# Nanobody design against the immunity protein Imm33

The target is an Imm33 domain-containing immunity protein from Pseudomonadota.

Target sequence: MLNPKIFSLPEEELPVKDVPQGYAIVSDQVAKEGMPIRFLYREEPDAAFPPDSGWRMFSGFEDDDYADNADNFHFYSLQRMANYQPAIAKLLHSPTGSVFEQDLHQPDFVAVSDWEIPQE

Starting nanobody, numbered sequentially along the chain: QVQLQESGGGSVQPGGSLTLSCAASGYISSSGFMGWFRQAPGKENEGVAAILIFNDETTYADSVKGRFTISRDNAKDTVYLRMNSLKPEDTAIYYCASVEIGGSPGKLTDYWGQGTQVTVSS

Structure prediction before any mutation:
Amino acid sequence: MLNPKIFSLPEEELPVKDVPQGYAIVSDQVAKEGMPIRFLYREEPDAAFPPDSGWRMFSGFEDDDYADNADNFHFYSLQRMANYQPAIAKLLHSPTGSVFEQDLHQPDFVAVSDWEIPQE
Amino acid sequence: QVQLQESGGGSVQPGGSLTLSCAASGYISSSGFMGWFRQAPGKENEGVAAILIFNDETTYADSVKGRFTISRDNAKDTVYLRMNSLKPEDTAIYYCASVEIGGSPGKLTDYWGQGTQVTVSS
């Protein structure tokens, strides 16, 4: 089901414009249940598919079993996600390997150095 | 596992039109893309168009915007690329591809067809 917070406007009418092209993998806790993004990281995109930006976005409440179920995740354009939550827009220009989290009670995202992007 | 079969390629004059089809067999995850890539002689493989499975949202390479349209028939698991106003630089082998989220959100799995030739020449 489409989340109206993400799909309220056609993409060309979205107000936040300075956003890289591509798609993120986004947890259903964010995209369907409407929770804020509180954790995101950028891994190498699959080289065969330029639409994959490498960004992965989470509410921060996904346990390991949830995160290991691919059906709990879908692709959304970076432009839509930045308009859903403008606070991430600047972060989306960050290089692969970047990891950011937002404290539950703080508005700012901070870079994370003590977490490693999963290798497959 | 999904298998992909392209069809609809051929030769056409500049300004002409072709429609490519990609028939998928096997399970297609709602968590992915299907799309078209092309490779011209001596050039890198490039993405042309993609469509998200769960909501049919589309994206296009700048070089084909306004000329090409990707669409999908959910009942037949078939993706189409309608190519209008074709130019000689569109000459390439066109590949259908399917990308899905694998066993974790950071793992992607891709499947490719055999390709179909499109030639645009006077």
């Amino acid at each position: 089901m489409l989340n109206p917070k993400i799909f309220s406007l056609p993409e060309e009418e979205l107000p936040v414009k300075d956003v890289p092209q591509g798609y993120a993998i986004v947890s259903d806790q964010v995209a369907k249940e409407g929770m804020p993004i509180r954790f995101l990281y950028r891994e190498e995109p699959d080289a065969a598919f330029p639409p994959d930006s490498g960004w992965r976005m989470f509410s921060g409440f996904e346990d390991d079993d949830y995160a290991d179920n691919a059906d709990n995740f879908h692709f959304y354009s970076l432009q839509r996600m930045a308009n859903y939550q403008p606070a991430i827009a600047k972060l989306l220009h960050s290089p692969t390997g970047s990891v950011f989290e937002q404290d539950l009670h703080q508005p700012d995202f901070v870079a994370v150095s003590d977490w490693e992007i999963p290798q497959e | 596992q999904v298998q992909l079969q392209e069809s609809g390629g051929g030769s056409v004059q500049p300004g002409g039109s072709l429609t490519l089809s990609c028939a998928a067999s096997g399970y297609i995850s709602s968590s992915g893309f299907m799309g078209w890539f092309r490779q011209a002689p001596g050039k890198e493989n490039e993405g042309v168009a993609a469509i998200l499975i769960f909501n049919d949202e589309t994206t296009y390479a700048d070089s084909v915007k306004g000329r090409f349209t990707i669409s999908r028939d959910n009942a037949k698991d078939t993706v189409y690329l309608r190519m209008n106003s074709l130019k000689p630089e569109d000459t390439a082998i066109y590949y259908c591809a399917s990308v899905e989220i694998g066993g974790s959100p950071g793992k992607l799995t891709d499947y490719w067809g055999q390709g179909t030739q499109v030639t645009v020449s006077s």

Every structure and binding outcome here comes from prediction, not measurement.

## 1. T59L

T59L, in the nanobody's CDR2, is predicted to strengthen binding. Threonine rests against target Y23, and leucine keeps that contact while also reaching target P50. The larger nonpolar side chain probably covers this ring-lined patch better. Elsewhere, binder L108 gains a backbone hydrogen bond to target D46, and binder L52 leaves target Y23. This mutant becomes the parent, the design on which further mutations are made.

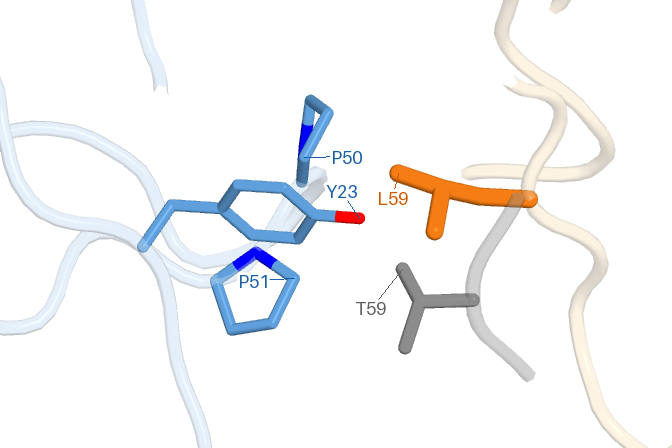
T59L beside target Y23, P50 and P51, with the old side chain gray, the new one orange and target residues blue. Each close-up shows one of several predicted models, with close polar atoms joined by dashes; the text goes by what most predictions agree on, which may be fewer bonds.

## 2. Y27H+S31L+G32N+G106P

Y27H+S31L+G32N+G106P ranks worse than the parent. In CDR1, the hydrogen bond from Y27 to target D71 disappears and neither H27 nor L31 finds a lasting partner, although N32 meets target F75. In CDR3, P106 lies against target F58 and F73 but loses glycine's backbone hydrogen bond to target R56. The whole nanobody also shifts on the target, and no single mutation can be blamed. The parent stays.

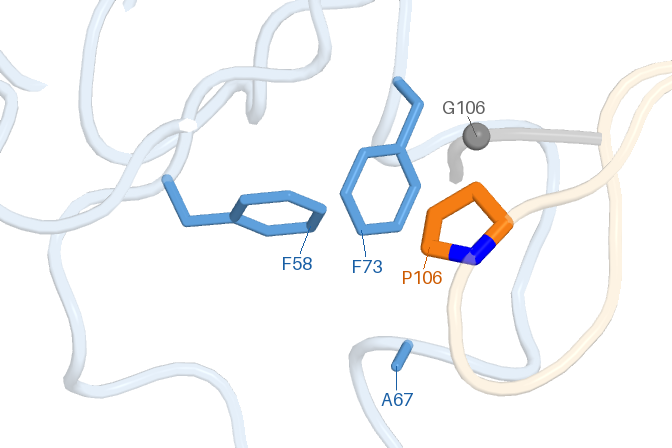
G106P near target F58, A67 and F73, with the old binder laid onto the new pose.

## 3. F54A

F54A, in CDR2, is predicted to weaken binding. The phenylalanine ring touches target L2, H74 and Y76, whereas alanine reaches only H74. A methyl group seems too small to cover this largely aromatic surface, and F54 is retained.

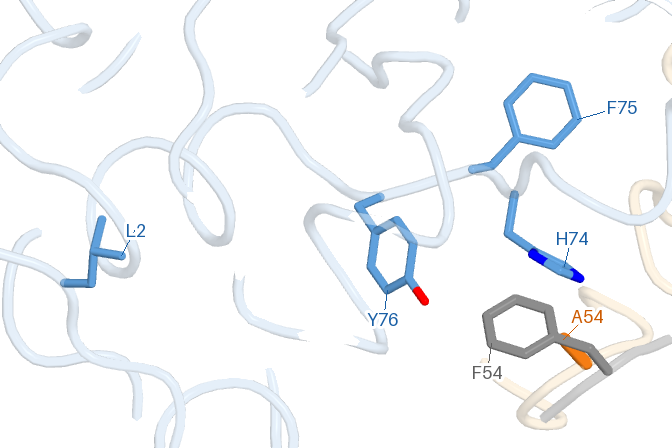
F54A with target L2, H74, F75 and Y76.

## 4. P105S

With P105S in CDR3, the nanobody ranks better. Proline sits against target F58 and F73, while serine only grazes target Y41 and E43, so the local contacts do not explain the gain. Binder E57 now leans on target Y23, and binder F33 and F37 exchange partners at target F49 and P50. Removing proline's backbone constraint may let the loop settle more comfortably. The parent now carries T59L+P105S.

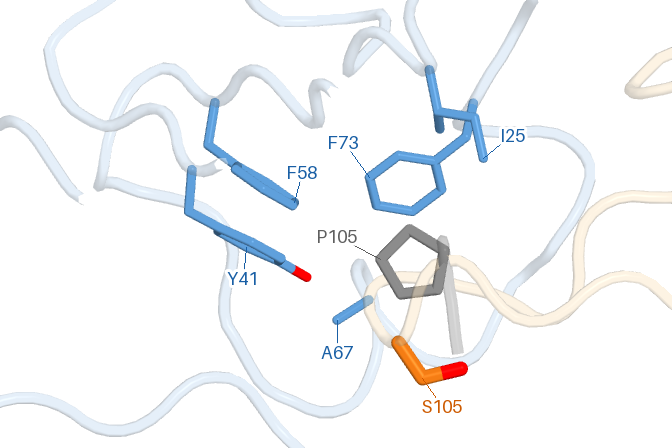
P105S among target I25, Y41, F58, A67 and F73.

## 5. L59T

The reversion L59T ranks worse. Leucine contacts target Y23 and F49, whereas threonine hydrogen-bonds to Y23 and touches target F49 and P50. Binder L108 also loses target F49. Together with the first mutant, this suggests that leucine's nonpolar bulk is worth more than a hydroxyl in these backgrounds. The parent keeps L59.

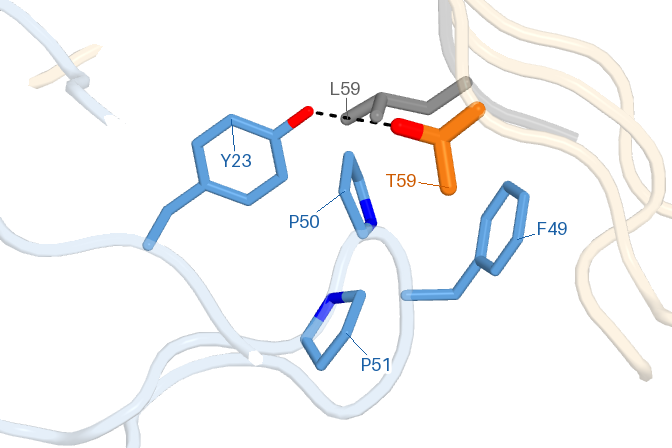
L59T next to target Y23, F49, P50 and P51.

## 6. S29W+I101W+K107G+L108H

S29W+I101W+K107G+L108H is predicted to weaken binding greatly and is dropped. In the parent, CDR1 residue S29 hydrogen-bonds to target D71. In CDR3, I101 nestles among target I25, F73, H74 and F75, K107 lies along target E120, and L108 touches target D46, A48, F49 and F75.

The mutant cannot be placed reliably on the target, so its contacts are unknown. Tryptophan may overfill the space around binder position 101, but the other mutations could matter as much.

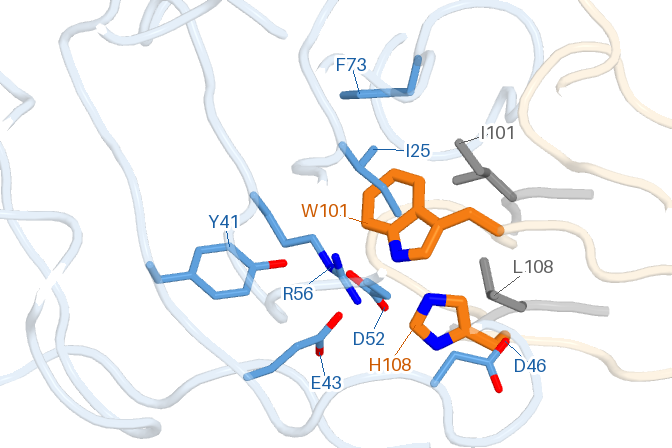
I101W+L108H with target I25, Y41, E43, D46, D52, R56 and F73.

## 7. F54H

F54H leaves predicted binding about the same. Histidine preserves phenylalanine's contacts with target H74 and Y76 and adds a hydrogen bond to the backbone of target F75, while binder L108 loses target F49. Set beside F54A, this suggests that a flat ring is the useful feature. The new bond may only repay the cost of taking a polar group out of water. The parent is unchanged.

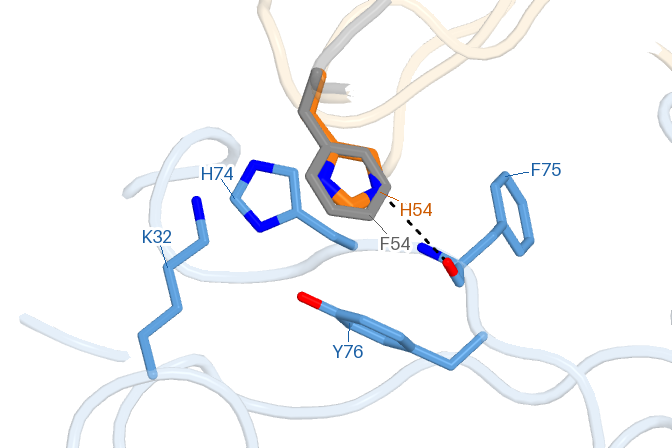
F54H alongside target K32, H74, F75 and Y76.

## 8. K107R

The CDR3 mutation K107R ranks worse. Lysine and arginine are both positive and both lie against target E120, so the contacts offer no explanation. Arginine's broader tip may fit less easily here. K107 stays.

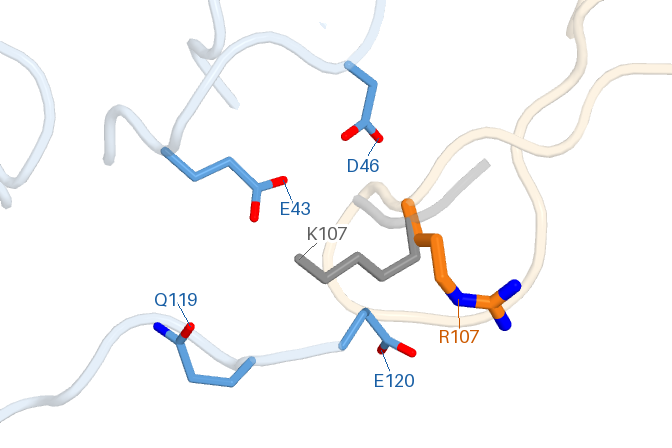
K107R near target E43, D46, Q119 and E120.

## 9. F54Q+I101M+S104L+K107H

Weaker binding is predicted for F54Q+I101M+S104L+K107H. Binder Q54 still touches target H74, but replaces ring packing on target Y76 with hydrogen bonds to Y76 and target K32. Binder M101 keeps isoleucine's partners and adds target A70. In the same loop, L104 retains target A67, reaches target F58 and forms a backbone hydrogen bond to target Y41, while H107 remains on target E120.

The added contacts evidently do not ensure a better fit. Losing the ring at binder position 54 or the full charge at 107 could contribute, but the effects cannot be separated. None of these mutations is kept.

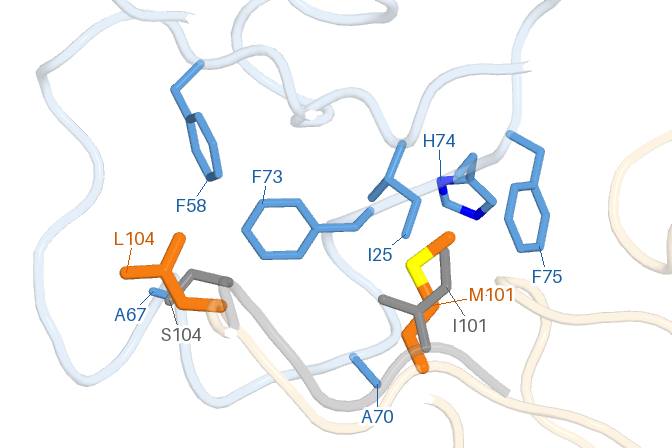
I101M+S104L against target I25, F58, A67, A70, F73, H74 and F75.

## 10. D110V

D110V, late in CDR3, ranks about level with the parent and is not adopted. Aspartate and valine each only brush target A48. The position probably lies too near the edge of the interface for its charge to matter much.

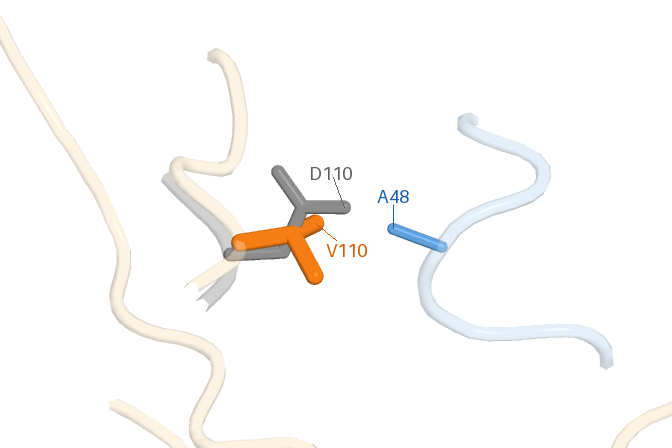
D110V beside target A48.

## 11. Y27R+E57V+S104Y+L108A

Y27R+E57V+S104Y+L108A ranks far worse. In the parent, Y27 hydrogen-bonds to target D71, E57 hydrogen-bonds to target Y23, S104 pairs backbones with target A67, and L108 spans target D46, A48, F49 and F75. The mutant yields no trustworthy bound arrangement to compare. Valine removes a negative charge near target E11, but any benefit may be outweighed by losing the Y23 bond, shortening binder L108 or crowding binder position 104. The parent stands.

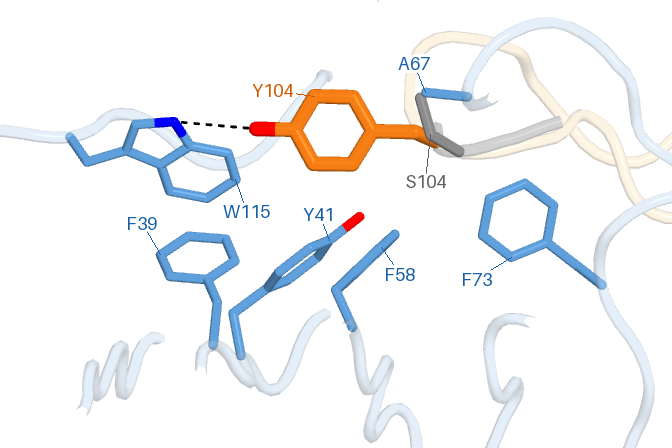
S104Y with target F39, Y41, F58, A67, F73 and W115.

## 12. L52I+F54H+L59T+G106L

L52I+F54H+L59T+G106L is predicted to strengthen binding. In CDR3, G106 makes only glancing contact, whereas L106 settles against target I25, R56, F58 and F73. In CDR2, I52 keeps target F75 and adds target Y23, H54 adds its hydrogen bond to the F75 backbone, and T59 retains target Y23 and F49. Elsewhere, binder E57 gains a salt bridge to target R80 and binder S31 bonds to the backbone of target F73, while CDR1 loses its hydrogen bonds to target D71.

On their own, F54H is neutral and L59T ranks worse, which points toward G106L, L52I or an effect of the combination. Filling the hydrophobic patch beside binder position 106 is a plausible reason, though no mutant isolates it. All four mutations pass into the parent.

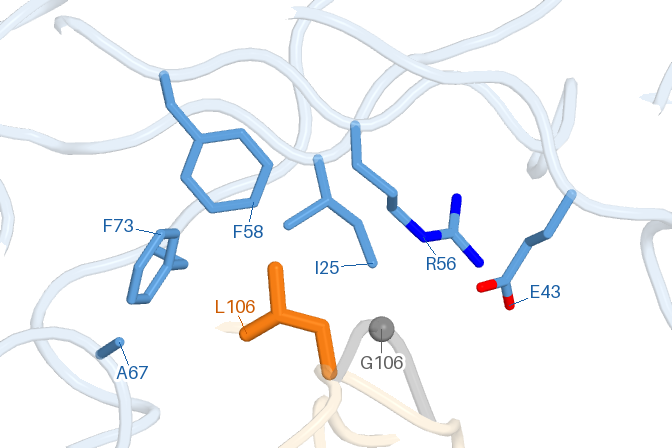
G106L among target I25, E43, R56, F58, A67 and F73.

## 13. I101L

I101L ranks worse than the new parent. Leucine holds on to target I25, F73 and F75 but loses isoleucine's contacts with target A70 and H74. Nearby, binder L106 parts from target R56, and binder K107 loses its hydrogen bond to the backbone of target P118. The two side chains are the same size, so the site appears sensitive to where they branch. I101 is retained.

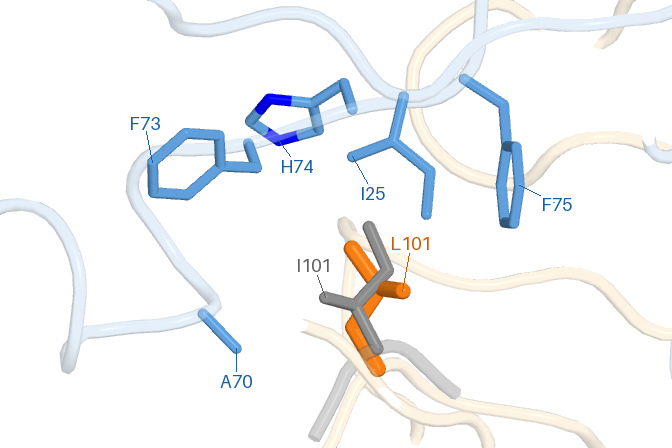
I101L surrounded by target I25, A70, F73, H74 and F75.

## 14. Y27W+T59I+G103R+L108V

Predicted binding weakens with Y27W+T59I+G103R+L108V. Binder W27 loses tyrosine's faint contact with target D71, and binder R103, much like glycine, only skims the stretch around target A67 and D68. Binder I59 adds target P50 to threonine's partners. In CDR3, V108 touches target D46 instead of target D52 and F75, and K107 loses its bond to target P118. Valine's shorter reach is one possible cause among several. The mutant is set aside.

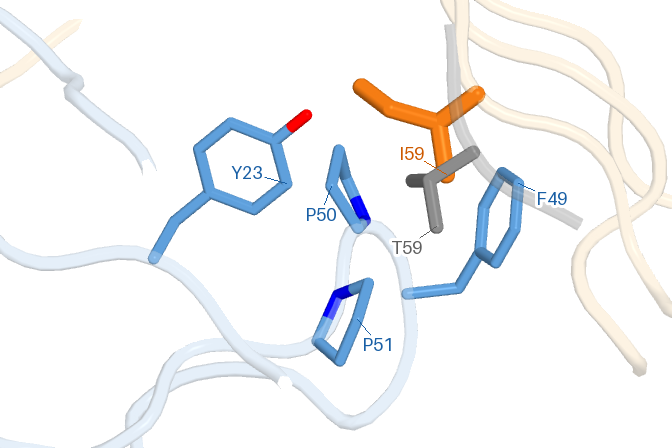
T59I close to target Y23, F49, P50 and P51.

## 15. L108I

L108I is predicted to weaken binding. Isoleucine keeps leucine's contacts with target D52 and F75, and adds both packing and a backbone hydrogen bond to target D46. These contacts do not account for the decline, though branching next to the backbone may suit the loop less well. The parent keeps L108.

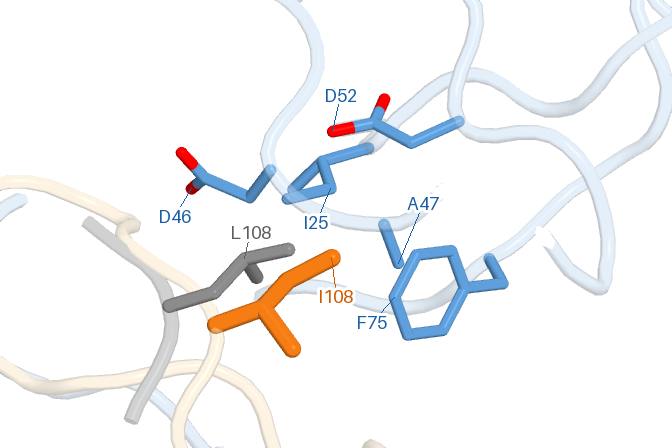
L108I with target I25, D46, A47, D52 and F75.

## The best design

The best design is mutant 12, which ranks far better than the starting nanobody and has a confidently predicted interface. It differs from the start by L52I+F54H+P105S+G106L, with position 59 back at threonine.

Final sequence: QVQLQESGGGSVQPGGSLTLSCAASGYISSSGFMGWFRQAPGKENEGVAAIIIHNDETTYADSVKGRFTISRDNAKDTVYLRMNSLKPEDTAIYYCASVEIGGSSLKLTDYWGQGTQVTVSS

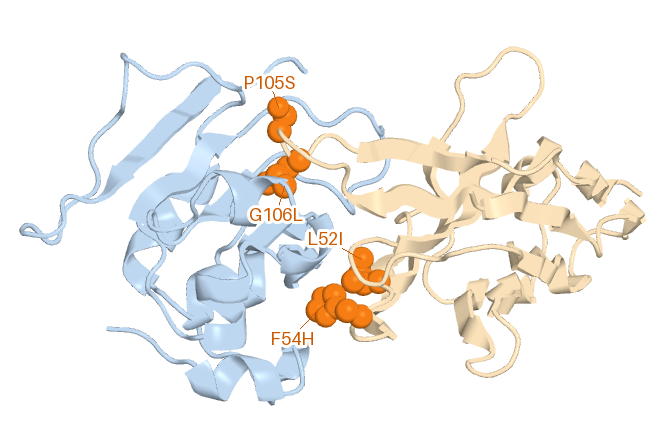
The final complex, with the target pale blue, the binder pale orange and side chains that differ from the start as orange spheres.

## What this target wants from a binder

The predictions favor a CDR3 that covers target I25, F58, F73 and F75 with well-fitted aliphatic side chains. Isoleucine at binder position 101 and leucine at 108 each outrank the isomer tried, and leucine at 106 belongs to the best combination. Serine is preferred to proline at 105. Lysine is preferred to arginine at 107, and in the final model it forms a salt bridge with target E43.

In CDR2, the predictions favor a ring at 54, either phenylalanine or histidine, against target H74 and Y76. Binder I52, E57 and T59 gather around target Y23, with E57 also pairing with target R80. Leucine outranks threonine at 59 in both direct comparisons, but is untested in the final background. In CDR1, S31 bonds to the target backbone and F33 rests on target P51 and F75.

The changes to avoid, by these predictions, are trimming binder position 54 to alanine and treating similar side chains as interchangeable at 101, 107 and 108. The largest predicted losses come from combinations that include both a bulky aromatic residue at 101 or 104 and a replacement for L108.